Q: The target is a four helix bundle protein from Candidatus Uhrbacteria, and the binder is a 76-residue minibinder.

Target: MFVEPYKNLLVWQKANELRRMIFQLTQPLEKNHRRLASQMQAAARSVPQNIAEAYKKGQLGTLIQATKVSGGSLEELLEDLEDCQEDGIIDPEKCAAALKNGRNTKYFIDRYLVGLIKKQASGTWKSRWNPK

Starting design: MSVEEEVRALDPDIRASIVKFFSAVFERRVGRPADISDPRDREQIVAWYEWELENGIGGQLTQTADELAAALRAAR

Computed backbone of the complex, before any changes:
Amino acid sequence: MFVEPYKNLLVWQKANELRRMIFQLTQPLEKNHRRLASQMQAAARSVPQNIAEAYKKGQLGTLIQATKVSGGSLEELLEDLEDCQEDGIIDPEKCAAALKNGRNTKYFIDRYLVGLIKKQASGTWKSRWNPK
Amino acid sequence: MSVEEEVRALDPDIRASIVKFFSAVFERRVGRPADISDPRDREQIVAWYEWELENGIGGQLTQTADELAAALRAAR
């Protein structure tokens, strides 16, 4: 069975785990905070999707920029989570867990970005969109 | 600071994520579960993390697994 190559990326796996967590976390918000729930869900989807889409194209410059966009979406999501925590509209333990998961995902995004920039500077990048 | 020292200093959840990820790679390519209590298996997982830091890509599943398989065959 073929597994999409980007699904083997640690950074993607952590981002996708966060996306799933946010989907579950925001279900109670659908009734009284629908716009906020939709915004958080979209930001959470954007984090792994930007990396996946750019990875499939196989161009380093595109992947660097997409990874930066994923970082921006993650920062937006973290701000929304902090607001939810302050406003008390999400279960405090679940919100704290999501914040921790989000900050951990940021670590992997930052490390991935540093690695990509090093490859760009060294000129050692090869296309990875067709690995075998 | 060595990659092993860096890994030890990481948030435990981040460290666990690294170990889980490369243990799954280990099992898929080596054909047995990684034994975290075995220093050889731990060292291999840390080496794969170091490679990921240096290369920033997912290609290690193909290259590293093949290298590991070759090393295991040579050790017999």

How does this design sit on the target?

A: It has no reliably predicted position. Every structure and outcome here is computed, and none has been tested experimentally.

Q: Call the best design so far the template, and compare each candidate with it. Does E6D, in the binder's first helix, compromise binding?

A: No, predicted binding matches the template's. The side chain shortens and stays acidic, and neither design finds a clear pose.

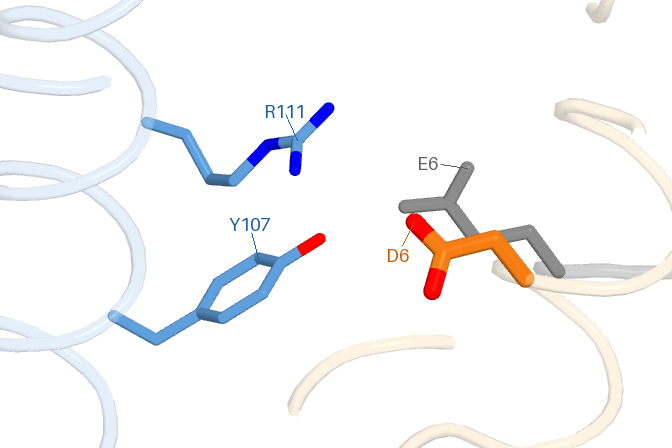
E6D near target Y107 and R111, with the old side chain gray, the new one orange and target residues blue. Throughout, dashed lines are the polar contacts of just the one model drawn; the text counts only contacts that most of the models share.

Q: How do D13G and I14V, in helix 2, look for binding?

A: Unremarkable, with predicted binding about the same. Removing a charge and trimming a hydrophobic side chain leaves the placement uncertain.

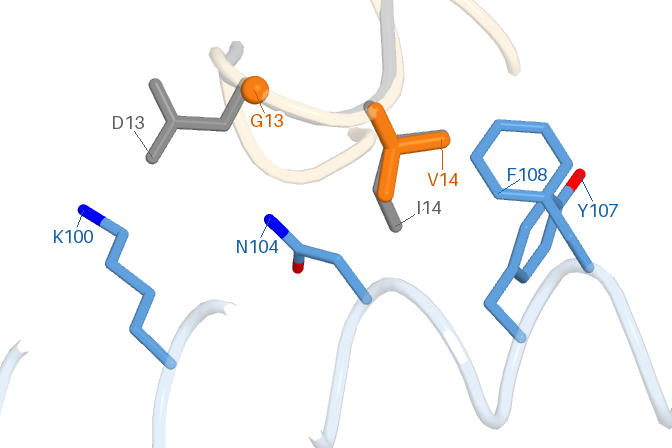
D13G and I14V with target K100, N104, Y107 and F108.

Q: Does D13R with the loop edit L61Y bring about stronger binding?

A: No, predicted binding weakens. One edit reverses a charge and the other adds an aromatic ring, but without a dependable pose no contact explains the decline.

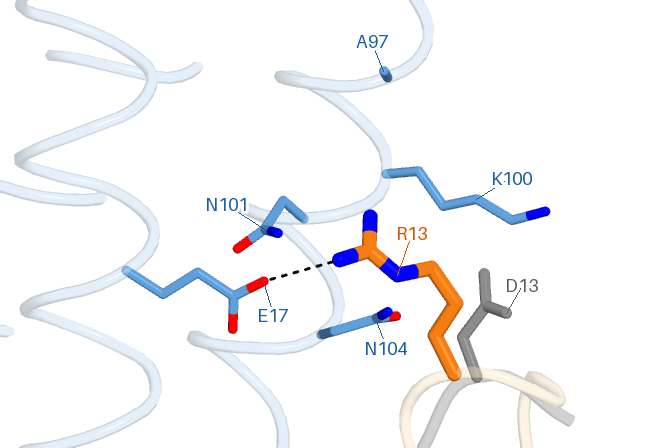
D13R with target E17, A97, K100, N101 and N104.

Q: Does I14T leave binding unchanged?

A: Yes, roughly, in the prediction. A smaller, more polar side chain on helix 2 does not settle the binder, so the starting design remains the template.

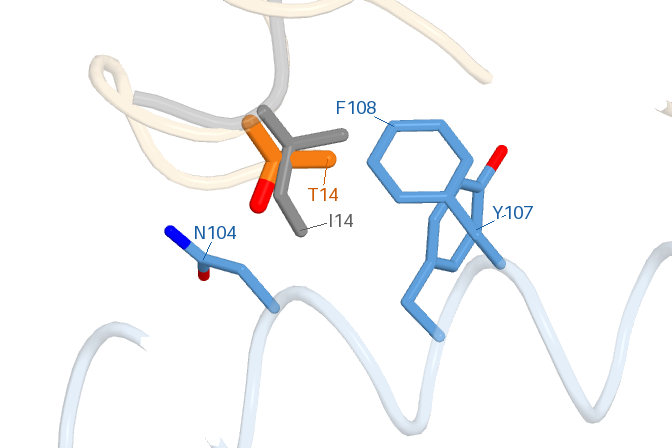
I14T with target N104, Y107 and F108.

Q: Do S17D in helix 2 and G56Y in a loop compromise binding?

A: No, this candidate is expected to bind about as well as the template. It gains an acid and trades a flexible glycine for a ring, with its position still unresolved.

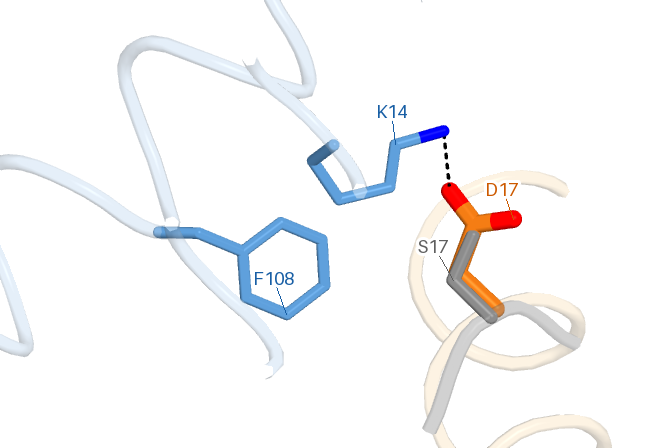
S17D with target K14 and F108.

Q: How does F21N, in helix 2, look for binding?

A: Promising: predicted binding improves, and this becomes the template. With phenylalanine there was no clear pose. Now binder N21 hydrogen bonds to target Q13 and the backbone of target N8, while resting against target L10. An amide can donate and accept hydrogen bonds, which probably suits this partly polar patch better than a phenyl ring does.

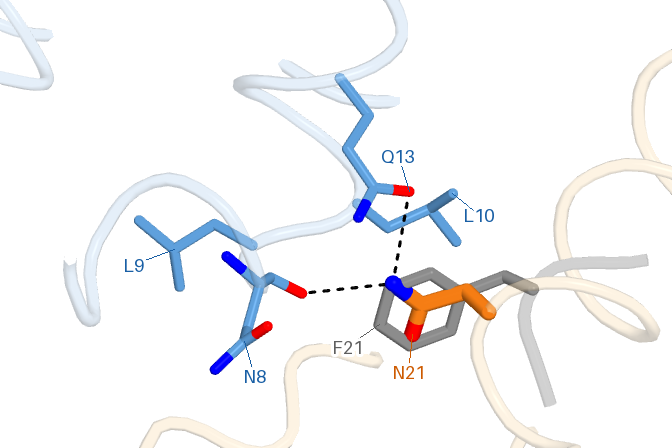
F21N with target N8, L9, L10 and Q13.

Q: Does adding E43R, in helix 3, bring about stronger binding?

A: No, modelled binding weakens and the pose becomes uncertain. Binder E43 has no consistent target contact, so no lost local interaction accounts for the cost of reversing its charge.

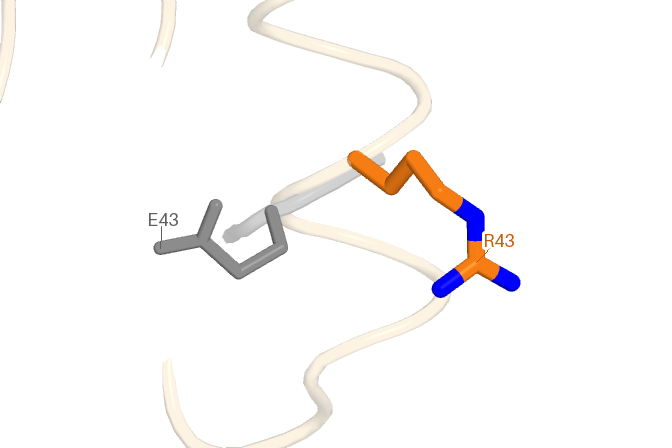
E43R, with the candidate laid onto the earlier design's pose and no target residue close enough to draw.

Q: Does the loop edit D11G leave binding unchanged?

A: No, predicted binding goes down. Binder D11 only grazes target K100 and N104, yet with glycine the binder loses its defined placement. Losing a negative charge near the lysine, or loosening the loop, may be responsible.

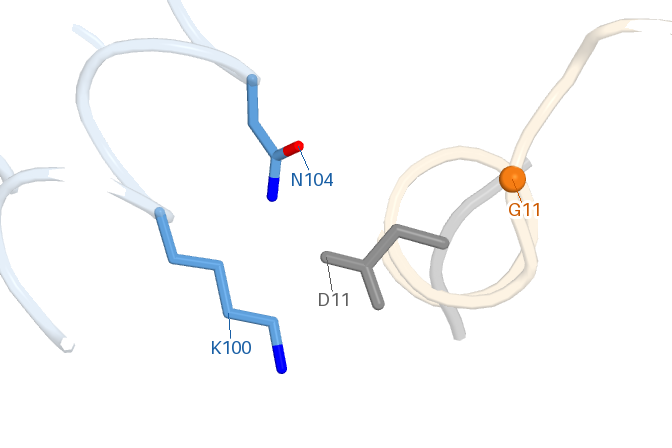
D11G with target K100 and N104.

Q: Do E6D and E43R together compromise binding?

A: Yes, computed binding falls, and the pose is again unclear. In the template, binder E6 hydrogen bonds to target Y107 and forms a salt bridge with target R111. Aspartate might not reach them, but E43R is harmful alone, so E6D cannot be assigned the blame.

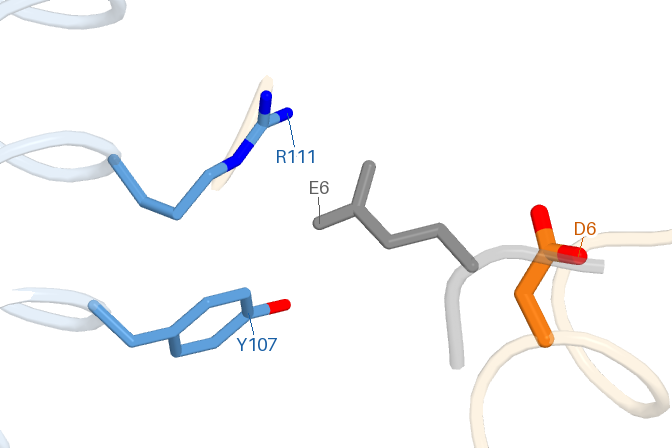
E6D with target Y107 and R111.

Q: How do W48F in helix 3 and Q63L in a loop look for binding?

A: Very promising: predicted binding improves greatly, and both edits join F21N in the template. Binder position 48 makes no lasting target contact with either ring, and position 63 goes from none to just brushing target R111.

The pose shifts, however. Binder D11 now lies against target N104, the backbone of binder L53 hydrogen bonds to target K119, and binder G56 pairs backbone to backbone with target K126. The edits may work indirectly by changing how the binder packs, and neither can be credited alone.

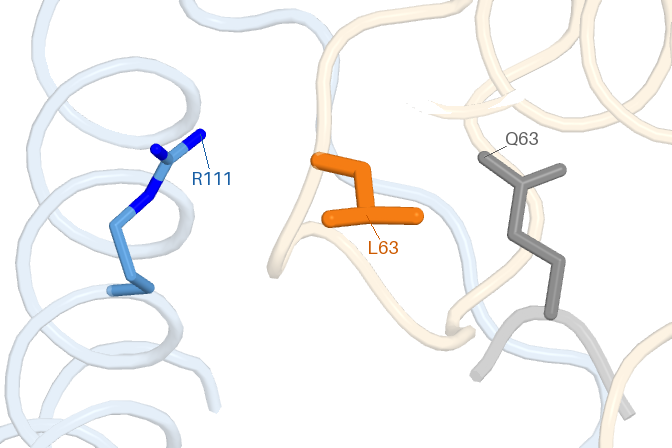
Q63L with target R111, the old binder laid onto the new pose.

Q: Does S17V bring about stronger binding than this new template?

A: No, predicted binding weakens sharply. Binder S17 hydrogen bonds to target K14 and touches target F108; valine keeps only the F108 contact. Binder G56 and G58 also lose backbone hydrogen bonds to target K126 and Y55 respectively, although binder I57 gains contact with target S127. The serine hydroxyl seems to help hold this pose.

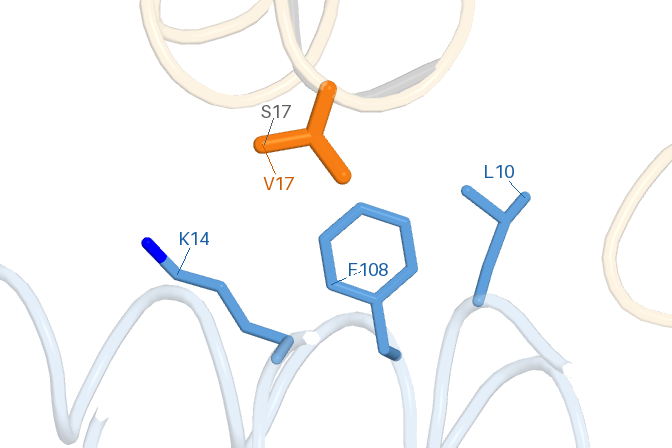
S17V with target L10, K14 and F108.

Q: Does N21L with the loop edit T62W leave binding unchanged?

A: No, modelled binding drops steeply. Leucine still meets target L10 but cannot make the asparagine's hydrogen bonds. Tryptophan keeps the threonine's contacts with target R111 and Y112 and adds target L10 and F108. Meanwhile binder I18 loses target F108, and those same G56 and G58 backbone bonds disappear. Extra hydrophobic contact apparently fails to repay these losses, though each edit's share is unknown.

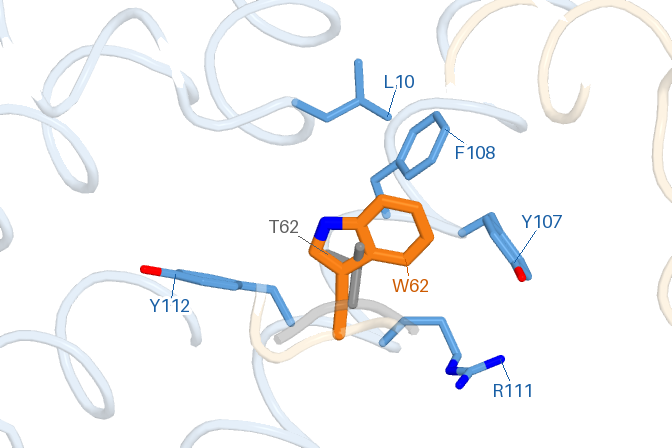
T62W with target L10, Y107, F108, R111 and Y112.

Q: Does E43R compromise binding on the current template?

A: Yes, severely, according to the prediction. Neither glutamate nor arginine holds a target contact here, so contacts do not explain it. One possibility is that a more positive binder is less suited to a site rich in lysine and arginine.

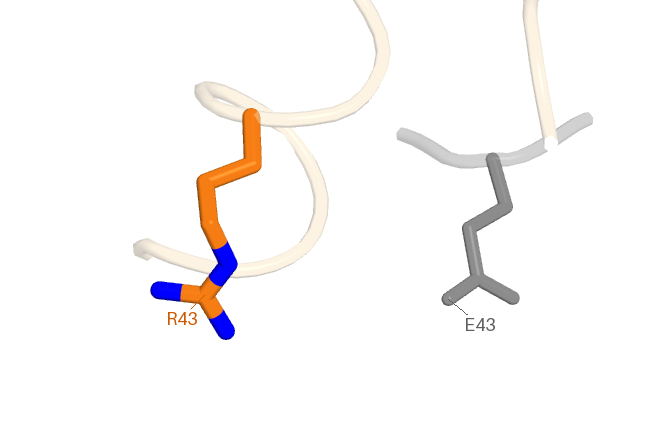
E43R, with the old binder laid onto the new pose and no target residue close enough to draw.

Q: How do I14S and T62D look for binding?

A: Very poor; predicted binding deteriorates greatly, and no reliable pose remains. In the template, binder I14 nestles against target N104, Y107 and F108. Binder T62 lies against target R111 and Y112, with a hydrogen bond from its backbone to that arginine. Both edits remove nonpolar surface beside aromatic rings, so either or both could be costly.

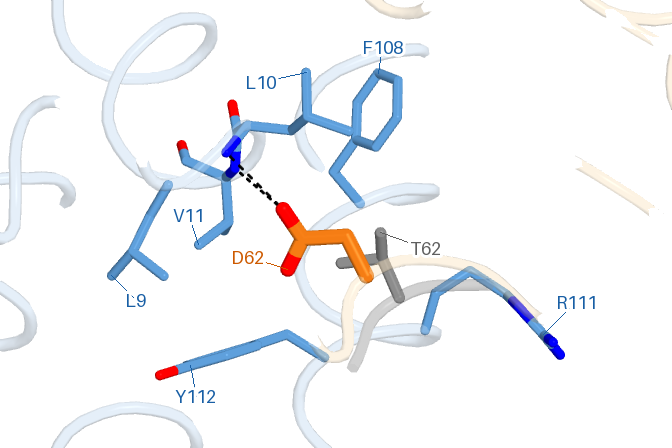
T62D with target L9, L10, V11, F108, R111 and Y112.

Q: Do D11E and the helix 2 edit I18F bring about stronger binding?

A: No, much weaker binding is predicted. Binder E11 keeps the aspartate's salt bridge to target K100 and hydrogen bond to target N104, while its packing moves from N104 to K100. Binder F18 keeps the isoleucine's contact with target F108 and adds target L10. These contacts give no clear explanation, though larger side chains might fit less comfortably.

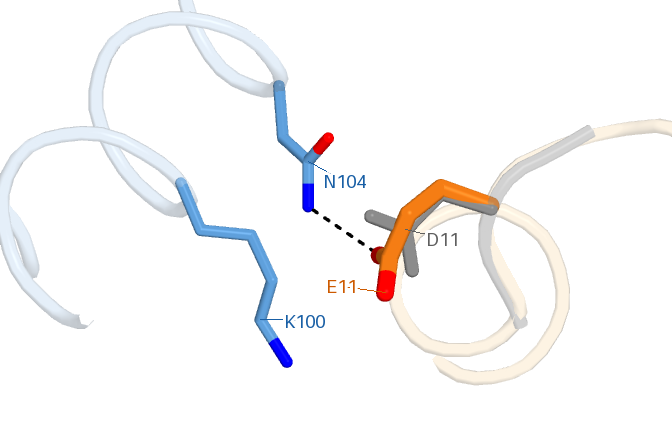
D11E with target K100 and N104.

Q: Do D13S and the helix 3 edit L53N leave binding unchanged?

A: No, expected binding goes far down. Binder position 13 trades a salt bridge with target K100 for a hydrogen bond to target N104, while position 53 keeps its backbone bond to target K119. Binder D11 stops packing against target N104, and binder G56 and G58 both release the backbone of target K126. The lost charge pair may matter, but the edits are not separated.

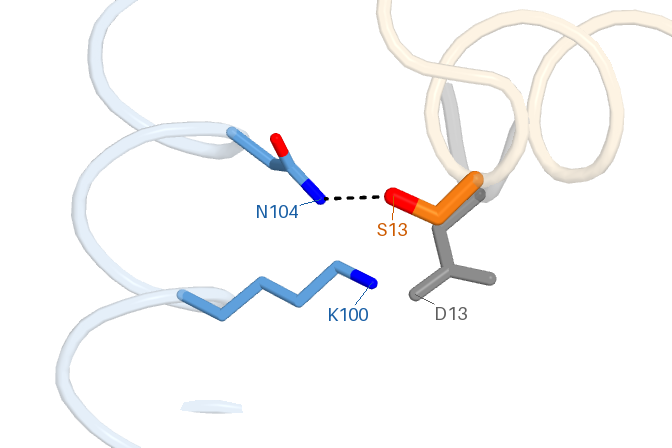
D13S with target K100 and N104.

Q: Do D13I and G56L compromise binding?

A: Yes, predicted binding is weaker. Binder I13 touches target K100 but cannot form the salt bridge. Binder L56 only skims target S127, and the backbone bonds from binder positions 56 and 58 to target K126 are lost. Glycine may permit a loop shape that leucine disfavors, although either edit could drive the decline.

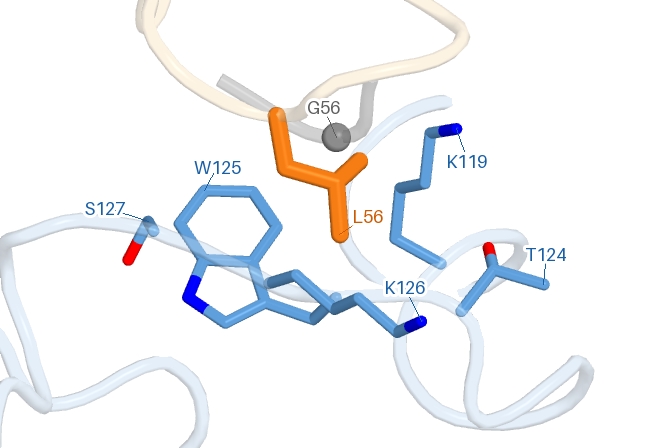
G56L with target K119, T124, W125, K126 and S127.

Q: Which design comes out best overall?

A: The template carrying F21N, W48F and Q63L. It is predicted to bind far better than the starting design, with a confidently modelled interface.

Final design: MSVEEEVRALDPDIRASIVKNFSAVFERRVGRPADISDPRDREQIVAFYEWELENGIGGQLTLTADELAAALRAAR

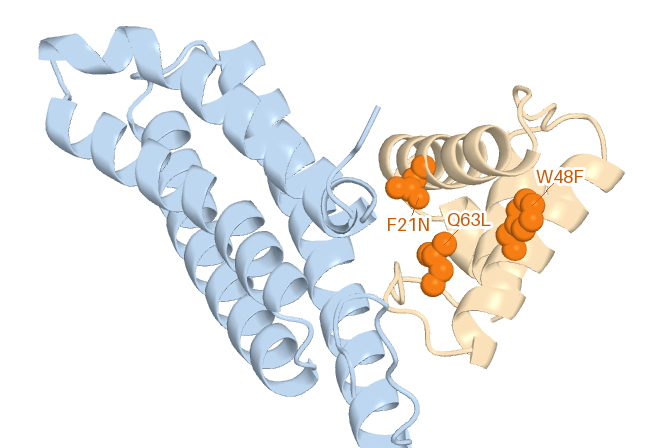
The final complex, with the target pale blue, the binder pale orange and side chains that differ from the start as orange spheres.

Q: What does this target want from a binder?

A: The predictions favor a hydrophobic center with well-placed polar groups around it. Binder L10, I14 and I18 supply aliphatic side chains to the patch formed by target Y107 and F108. Binder L61 sits among target Y112, G115, L116, K119 and W125, with binder T62 against target R111 and Y112.

Around that center, they favor acids facing the target's basic residues: binder D11 and D13 at target K100, and binder E67 at target R111. Neutral polar side chains supply hydrogen bonds, from binder S17 to target K14, binder N21 to target N8 and Q13, and binder Q60 to the backbone of target N8 and L10. The binder's backbone at L53, G56 and G58 engages target K119, K126 and Y55. Binder F48 and L63 are favored as a pair, despite little direct contact.

The predictions argue against arginine at binder position 43, glycine at 11 and valine at 17, each harmful alone. Paired edits suggest, less certainly, keeping the acid at 13 and the amide at 21, and avoiding extra bulk at 18, 56 and 62. They also urge caution with neutral results from a design with no settled pose: binder positions 13, 14, 17 and 56 seem tolerant at first, yet all belong to the final interface.